The surface this nanobody covered was a patchwork of strands and loops, with aromatic and aliphatic side chains lying among polar and charged ones. It belonged to a MoaF-like domain-containing protein from Actinomycetota, and the sequence used may be just one domain of that protein.

Target sequence: MSETFPAANKKAVIDFGYDGPFGPFAAELSFNEADSTVTFLVTRGSMLDKTETCSYEASMITEGIWLVMWREADGLTVVQIQDFNTGRVTSGVTTPDHQLVQINGAISLL

Starting nanobody: DVQLVESGGGLVQPGGSLRLSCAASESIARIYAIAWYRQGPGEQRELVAVIFNNGGTNYADSVKGRFTISRDNAKNMVYLLMSNLRPEDTAVYYCNRGFFDPWGQGTQVTVSS

In silico complex, binder last:
């Protein structure tokens, strides 16, 4: 039996702290497996309360470690390694003007 | 590639004000974020303020309430209005799109009586 995406049909909290390249940032991600959508809600930072529903893809790298990707309407592409074994997330983000940003943080399921 | 050039630094007394300018070589409406950083003598470079393409902003705690970042899309400029300046604000100030961009020459701000 293959592993199910641990955040499928759940809410994940991602917390990137206060000291990233653009300051404080945290968010909640709500995954809907039936629609293959993720809805983010920013809970800390300059974009507090910003929310959007995006199409996502999730692929298992190995047990408990998943590659999760989506695009946002403002032109960002987000690629995350969600490590549910250690509670860590690494997020790679490309911007519409071709910047590449990597941020590291914590992930937990609600 | 986008080129960003800092200007507007100078010598100012404590409590004074300065406005720094960041001139972009192409439309800033297409740039996701532009930030100001500063580096004091013997210190690591630190984030001061950021403005995003949607108008959102963040500020370092040490400058909140005193500094304002803004953008003028028509002029392709980002500004840092610095008010109530303190000696600890003395630094070279840089504008940059992110940590993969090369740093410019910066603009020196000196707060001294």
């Amino acid at each position: 039996m293959s592993e199910t995406f641990p955040a499928a049909n759940k809410k994940a909290v991602i917390d990137f702290g206060y000291d990233g390249p653009f300051g404080p940032f945290a968010a909640e991600l709500s995954f809907n497996e039936a629609d293959s959508t993720v809805t983010f809600l920013v809970t800390r930072g300059s974009m507090l309360d910003k929310t959007e529903t995006c199409s996502y893809e999730a692929s298992m790298i190995t047990e408990g470690i998943w590659l999760v990707m989506w695009r946002e309407a403002d032109g960002l592409t987000v690629v995350q390694i969600q490590d549910f074994n250690t509670g860590r997330v690494t997020s790679g983000v490309t911007t519409p003007d071709h910047q590449l940003v990597q941020i590291n943080g914590a992930i937990s399921l609600l | 590639d986008v080129q960003l050039v800092e200007s507007g630094g100078g010598l100012v007394q404590p409590g004074g004000s300065l406005r720094l300018s960041c001139a972009a070589s192409e439309s800033i409406a297409r740039i996701y974020a532009i930030a100001w950083y500063r580096q004091g003598p013997g210190e690591q470079r630190e984030l001061v303020a950021v403005i995003f393409n949607n108008g959102g902003t963040n500020y370092a705690d040490s400058v909140k309430g005193r500094f304002t970042i803004s953008r003028d899309n028509a002029k392709n400029m980002v500004y840092l209005l610095m008010s109530n300046l303190r000696p600890e604000d003395t630094a070279v100030y840089y504008c940059n799109r992110g940590f993969f961009d090369p740093w410019g020459q910066g603009t020196q701000v000196t707060v001294s009586s």

Every judgment of binding here came from scoring the interfaces of predicted structures, so neither structures nor outcomes were measured. Residues are numbered sequentially along each chain, not by an antibody scheme. A script chose the mutations, and each variant was compared with the baseline, the best design up to that point.

In the starting model, the binder's Y32 in CDR1 rested against target L76, T95 and P96. In CDR2, F52 covered target F22, S46 and M47, while in CDR3, R97 formed a salt bridge with target D97.

The first variant combined R30F in CDR1 with F52L in CDR2, and predicted affinity decreased. Binder R30 had only grazed target D97, whereas F52 had lain against a largely nonpolar patch. Leucine may have covered that patch less well than a broad ring, but the variant could not be placed reliably, and either mutation could have been responsible.

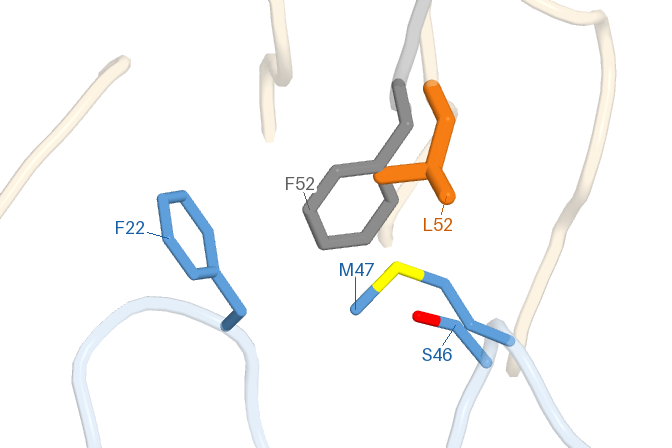
F52L beside target F22, S46 and M47, with the old side chain in gray, the new one in orange and target residues in blue. Only one of the repeated predictions is pictured each time, with dashes for its possible hydrogen bonds; the discussion ignores those that don't recur across predictions.

I31E in CDR1 and G56S in CDR2 were together predicted to diminish binding sharply. Binder I31 had leaned on target D97, and G56 had no consistent partner. The model found no dependable arrangement for this variant. A glutamate beside an aspartate invites charge repulsion, though losing a flexible glycine could also have strained CDR2.

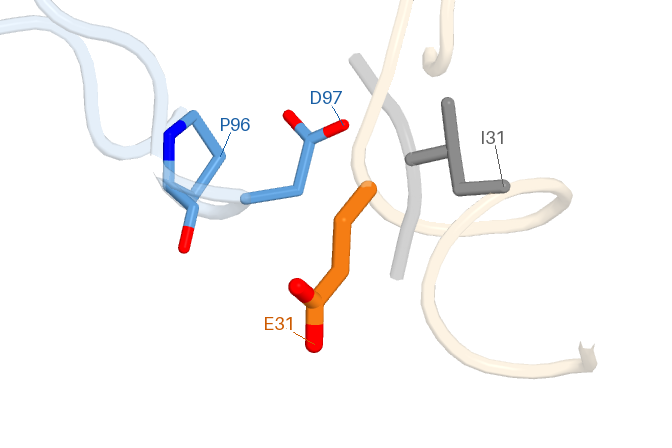
I31E near target P96 and D97, with the variant laid onto the earlier pose.

With R30S alone, predicted affinity increased, and this variant became the baseline. Serine brushed target D97 as lightly as arginine had, so the local contacts did not explain the gain. Elsewhere, binder Y32 reached target F22, the backbone of binder T57 hydrogen-bonded to target S46, and binder N58 bonded to the backbone of target P24. Binder A33 and L47 lost contact with target F22, and binder Y37 lost its bond to target P21. The smaller residue may have let the loops settle differently.

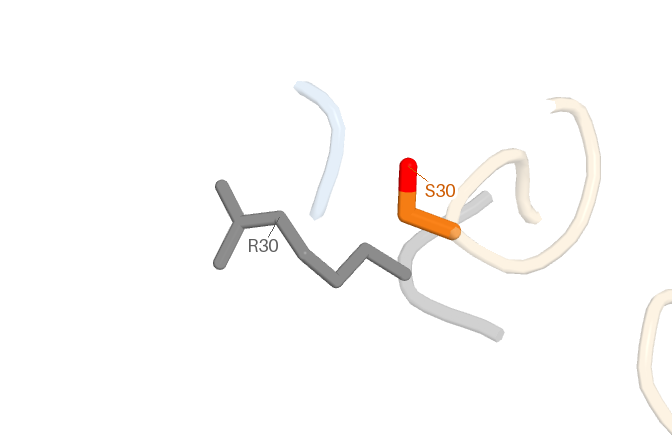
R30S, with no target residue close enough to be drawn.

A variant carrying Y32F in CDR1 and N54Y in CDR2 was predicted to bind much more weakly. Binder Y32 had nestled among target F22, L76, T95 and P96, with its backbone bonded to target D97, while N54 had scarcely reached target M47. One mutation removed a hydroxyl and the other added a bulky ring. Without a trustworthy structure, their effects could not be told apart.

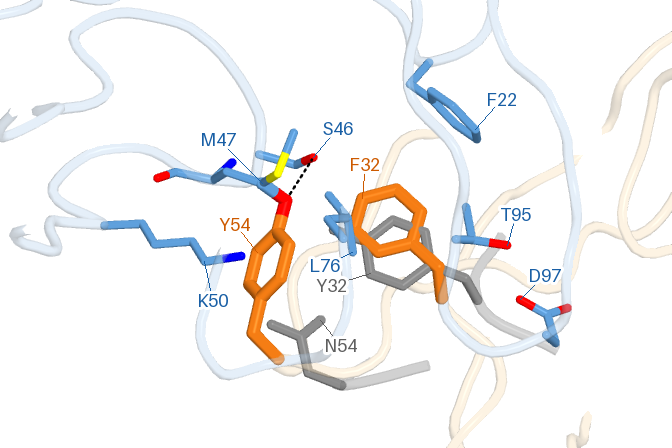
Y32F and N54Y with target F22, S46, M47, K50, L76, T95 and D97.

Pairing Y32F with N58T in CDR2 made predicted affinity decrease steeply. Binder N58 had hydrogen-bonded to the backbone of target F22, P24 and S46, and to the S46 side chain. Asparagine's amide can donate and accept hydrogen bonds at separate atoms, which suits an exposed loop backbone. Threonine probably could not reproduce that network, although the new contacts were unresolved.

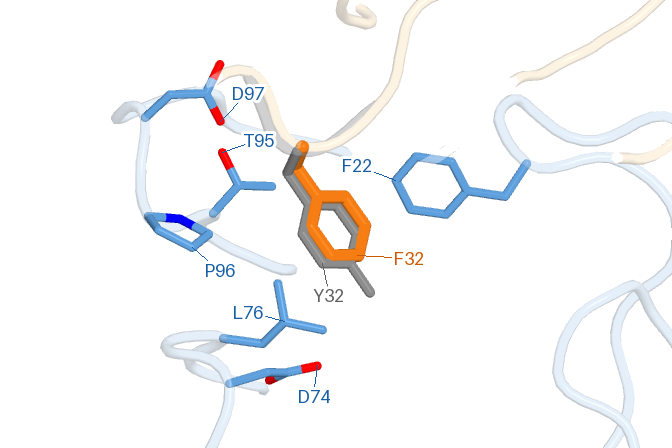
Y32F among target F22, D74, L76, T95, P96 and D97.

The neighboring CDR1 mutations I31L and Y32N were predicted to diminish binding greatly. In this baseline, binder I31 only skimmed target D97, while Y32 supplied the ring lying against target L76, T95 and P96. No convincing complex emerged. The likelier cause was the small, polar asparagine, which offers little surface to such a patch.

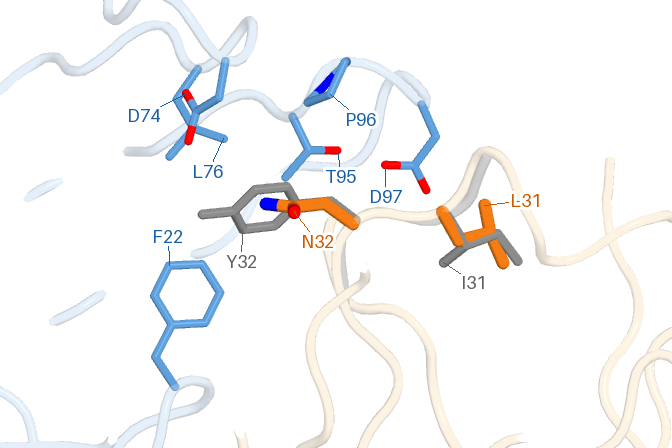
Y32N and I31L laid onto the earlier pose, near target F22, L76, T95, P96 and D97.

Next came N58R with D101T in CDR3, and predicted affinity decreased by a wide margin. Binder D101 had made only glancing contact with target Q99, whereas N58 had fitted closely against target P24, G45 and S46. Arginine can donate hydrogen bonds but may have been too long for that spot. The variant's placement was too uncertain to check this.

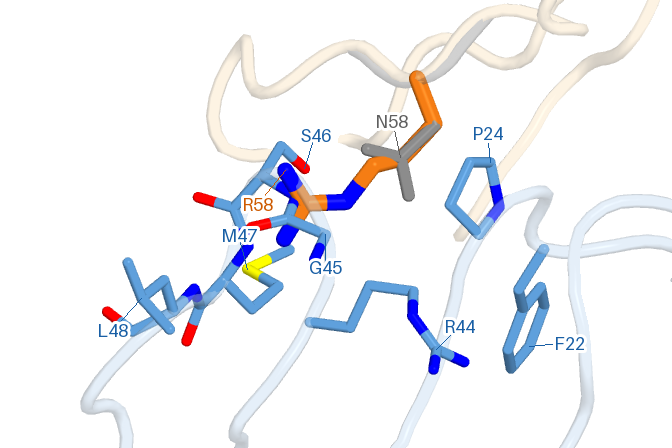
N58R laid onto the earlier pose, near target F22, P24, R44, G45 and S46.

With I31L and D101G, the nanobody was predicted to bind far more weakly. The original residues had been at the fringe of the interface, near target D97 and Q99 respectively, and no reliable new pose appeared, so contacts did not explain the loss. A glycine might have loosened CDR3.

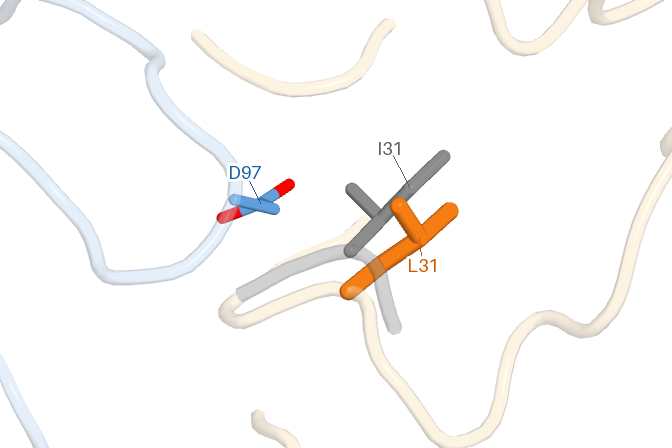
I31L beside target D97.

Changing adjacent CDR3 residues through F100H and D101T brought a large decrease in predicted affinity. Binder F100 had rested on target L100 and used its backbone to hydrogen-bond to target Q99. The more polar histidine is plausibly a poorer partner for leucine. However, the model could not settle on a complex, and the loss of binder D101 may also have mattered.

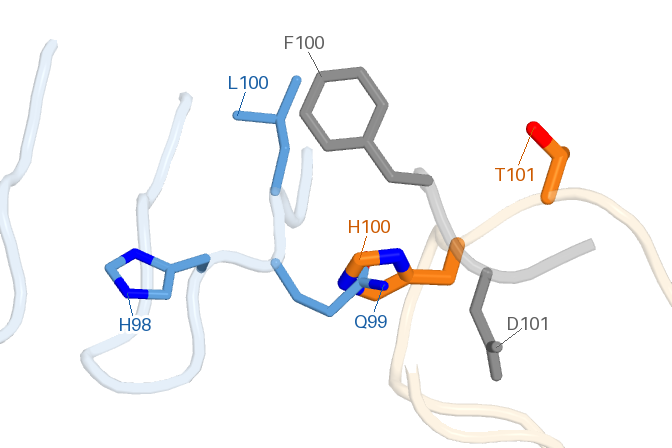
F100H and D101T laid onto the earlier pose, beside target H98, Q99 and L100.

N58M in CDR2 plus F99L in CDR3 was predicted to diminish binding severely. Methionine lacks the amide with which binder N58 had gripped the target's loops. Binder F99 had lain against target L100 and made backbone hydrogen bonds to target Q99 and L100. Leucine could in principle keep those bonds, but with the pose undetermined, their fate was unknown.

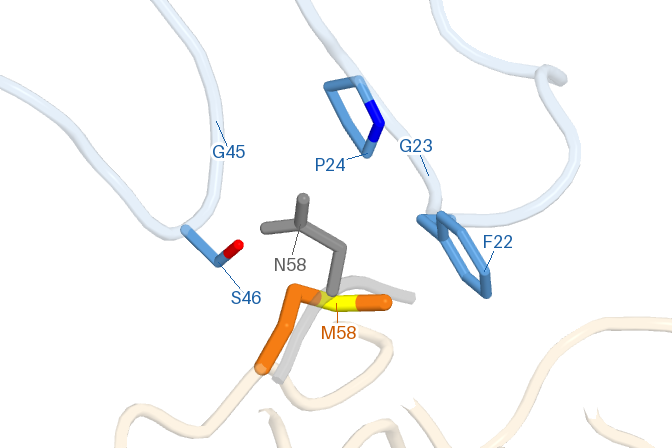
N58M with target F22, G23, P24, G45 and S46.

When Y32F was combined with D101K, predicted affinity again decreased sharply. The pair removed a hydroxyl from the ring near target L76 and reversed a charge near target Q99, leaving no credible pose. Every variant that altered binder D101 had fared badly, hinting at a role in supporting CDR3, though that residue was never changed alone.

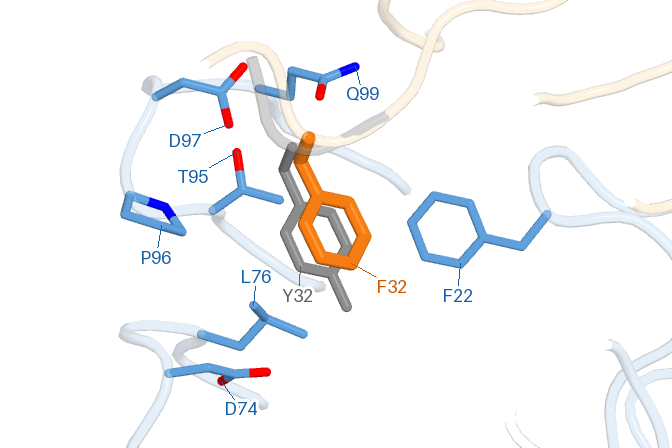
Y32F near target F22, D74, L76, T95, P96, D97 and Q99.

N58T by itself was predicted to make binding much weaker. The model could no longer position the nanobody with confidence, and this time only one mutation could be responsible. This baseline apparently depended on the asparagine's bonds to target F22, P24 and S46, which a shorter, branched threonine may have been unable to span.

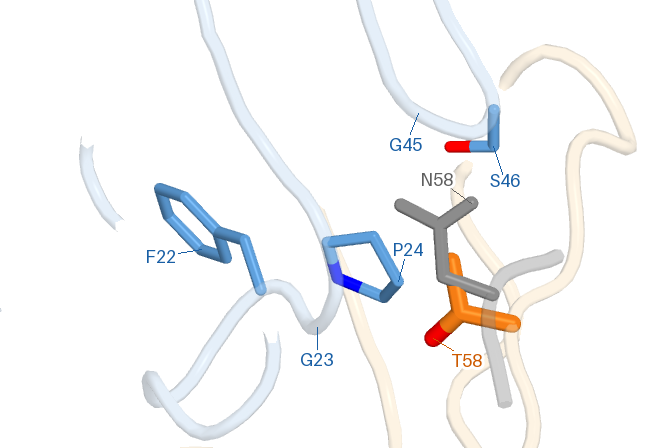
N58T beside target F22, G23, P24, G45 and S46.

N54Y in CDR2 together with G98Y in CDR3 was predicted to boost binding, and both joined R30S in the baseline. Neither original residue had made more than a passing contact. Now binder Y54 lay against target K50, and binder Y98 hydrogen-bonded to target S46 and the backbone of target F22, a job suited to a hydroxyl at the end of a long, rigid side chain.

The pose also shifted. Binder Y32, V50 and F52 left target F22, and Y32 gained packing against target M47 and hydrogen bonds to target K50 and D74. The improvement could have come from either tyrosine or from the rearrangement as a whole.

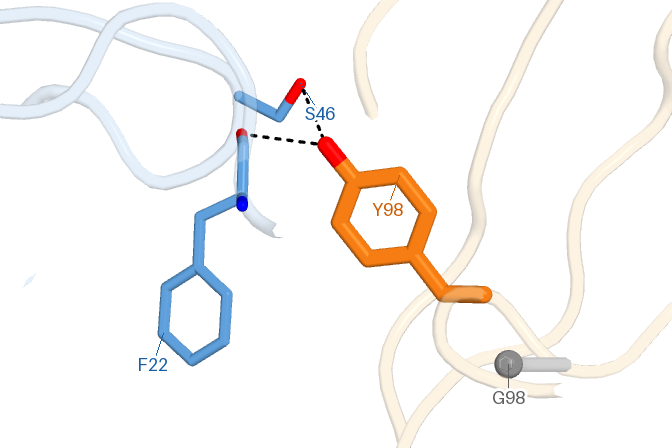
G98Y with target F22 and S46, with the old binder laid onto the new pose.

F99Q in CDR3 caused a large decrease in predicted affinity. In the shifted pose, binder F99 had been tucked against target F22, T95, Q99 and V101, but glutamine only brushed target Q99, L100 and V101. Binder Y98 lost its hydrogen bonds and lay against target V101, while binder F52 returned to target F22. The phenylalanine seemed both to fill a mostly hydrophobic site and to keep its neighbor aimed at the target's loops.

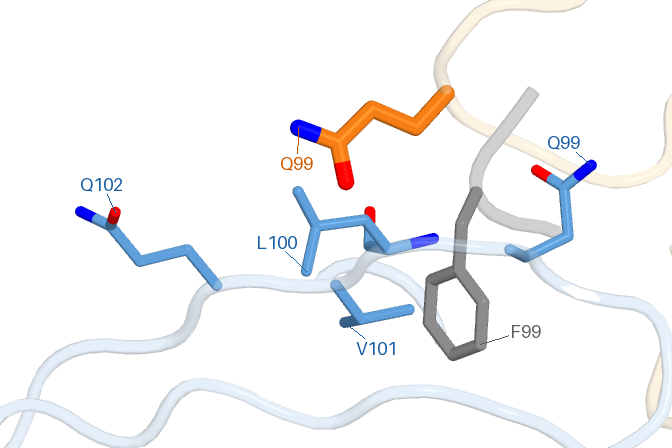
F99Q near target Q99, L100, V101 and Q102, with the old binder laid onto the new pose.

Y32F and N58T were then tried together on this baseline, and predicted affinity was essentially unchanged, so neither was kept. Binder F32 lost the hydrogen bonds to target K50 and D74 but preserved the ring's packing and the backbone bond to target D97. Binder N58 by now only rested on target S46, and threonine kept that contact while adding a bond to its backbone. The same pair had been very damaging earlier, probably because the old pose relied on an asparagine network that the new one did without.

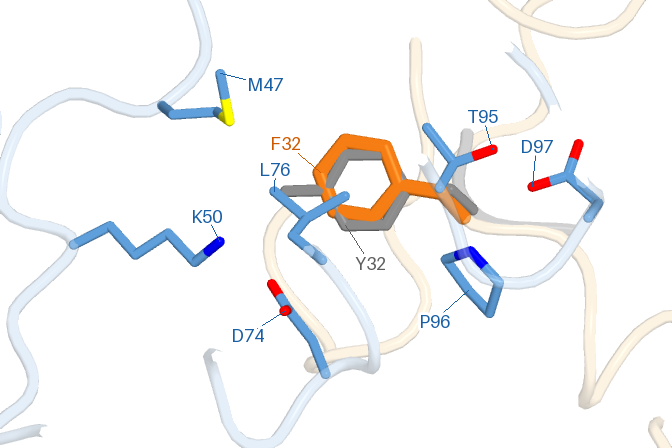
Y32F among target M47, K50, D74, L76, T95, P96 and D97.

The variant with Y32F and T57I in CDR2 was predicted to bind more tightly, and both mutations were carried forward. Binder F32 again sat against target M47, D74, L76, T95 and P96 without the hydroxyl's bonds. Binder T57 had grazed target S46, and isoleucine made no lasting contact, so the contacts did not account for the gain. An effect on the shape of CDR2 was possible, but neither mutation was tested alone.

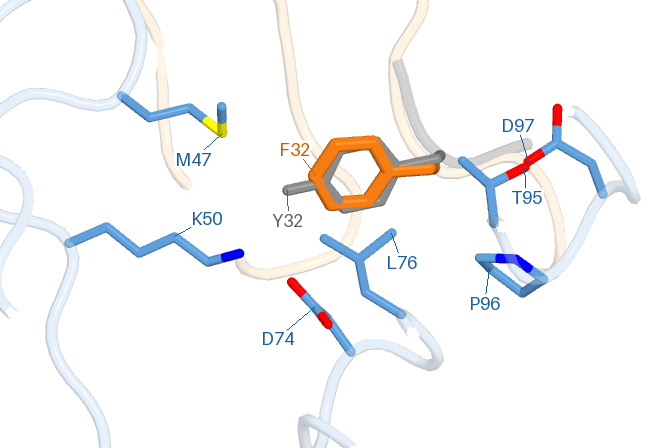
Y32F with target M47, K50, D74, L76, T95, P96 and D97.

Predicted affinity decreased with R97N in CDR3. Binder R97 had formed a salt bridge with target D97 and a hydrogen bond to its backbone. Asparagine still hydrogen-bonded to that aspartate and still touched target Q99, but it lacked the charge and reach of arginine, which likely explained the loss.

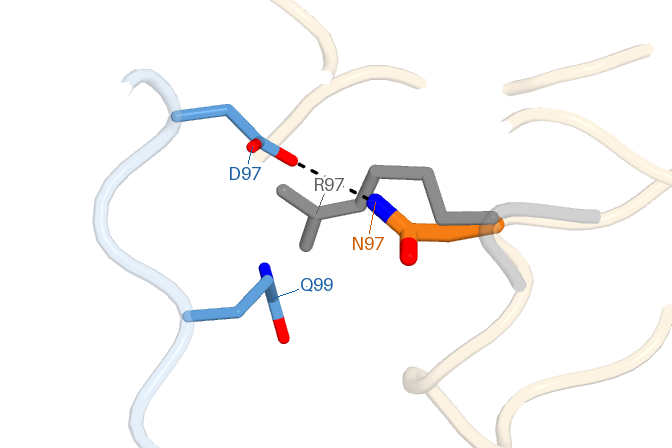
R97N beside target D97 and Q99.

Y98G, which restored the original CDR3 glycine, was predicted to diminish binding drastically. It removed the side chain that had bonded to target F22 and S46, and the nanobody no longer had a well-defined position. This isolated binder Y98 as important to this baseline, since Y54 was still present and did not compensate.

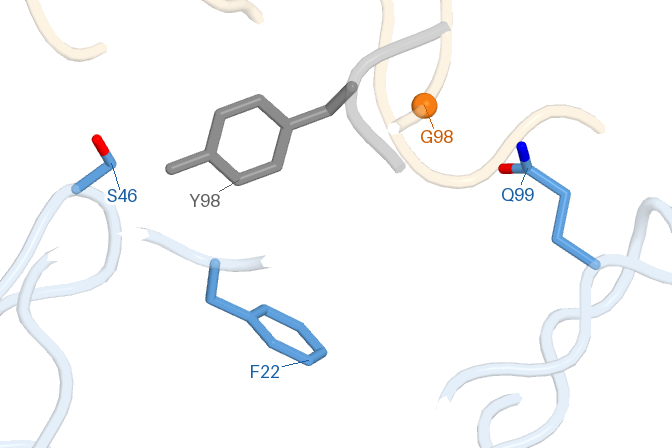
Y98G laid onto the earlier pose, near target F22, S46 and Q99.

The best design overall carried R30S, Y32F, N54Y, T57I and G98Y. It was predicted to bind far more tightly than the starting nanobody, with moderate confidence in the modelled interface.

Final nanobody: DVQLVESGGGLVQPGGSLRLSCAASESIASIFAIAWYRQGPGEQRELVAVIFNYGGINYADSVKGRFTISRDNAKNMVYLLMSNLRPEDTAVYYCNRYFFDPWGQGTQVTVSS

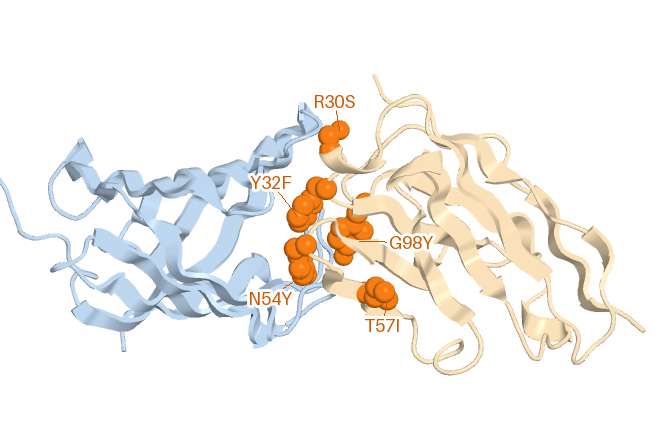
The whole final complex, with the target in pale blue, the binder in pale orange and side chains that differ from the start as orange spheres.

Against this target, the predictions favored a binder anchored by three consecutive CDR3 residues. Position 97 did best with a long, positive side chain for target D97, position 98 with a tyrosine reaching target S46 and the F22 backbone, and position 99 with a hydrophobic ring against target F22, T95 and V101. An aromatic residue at binder position 32 covered the patch around target M47, L76 and P96, and needed no hydroxyl in the final pose. Binder F52 and Y54 added packing against target M47 and K50 respectively, though their separate contributions were not established. Serine was preferred to arginine at binder position 30.

The predictions argued against shortening and neutralizing binder R97, stripping the side chain from Y98 or making F99 polar. Paired mutations gave more tentative warnings against an acid at binder position 31, a small polar residue at 32 and replacing binder D101. What position 58 needed depended on the pose: asparagine was favored while it bonded to the target's loops, and threonine was tolerated once binder Y98 engaged them.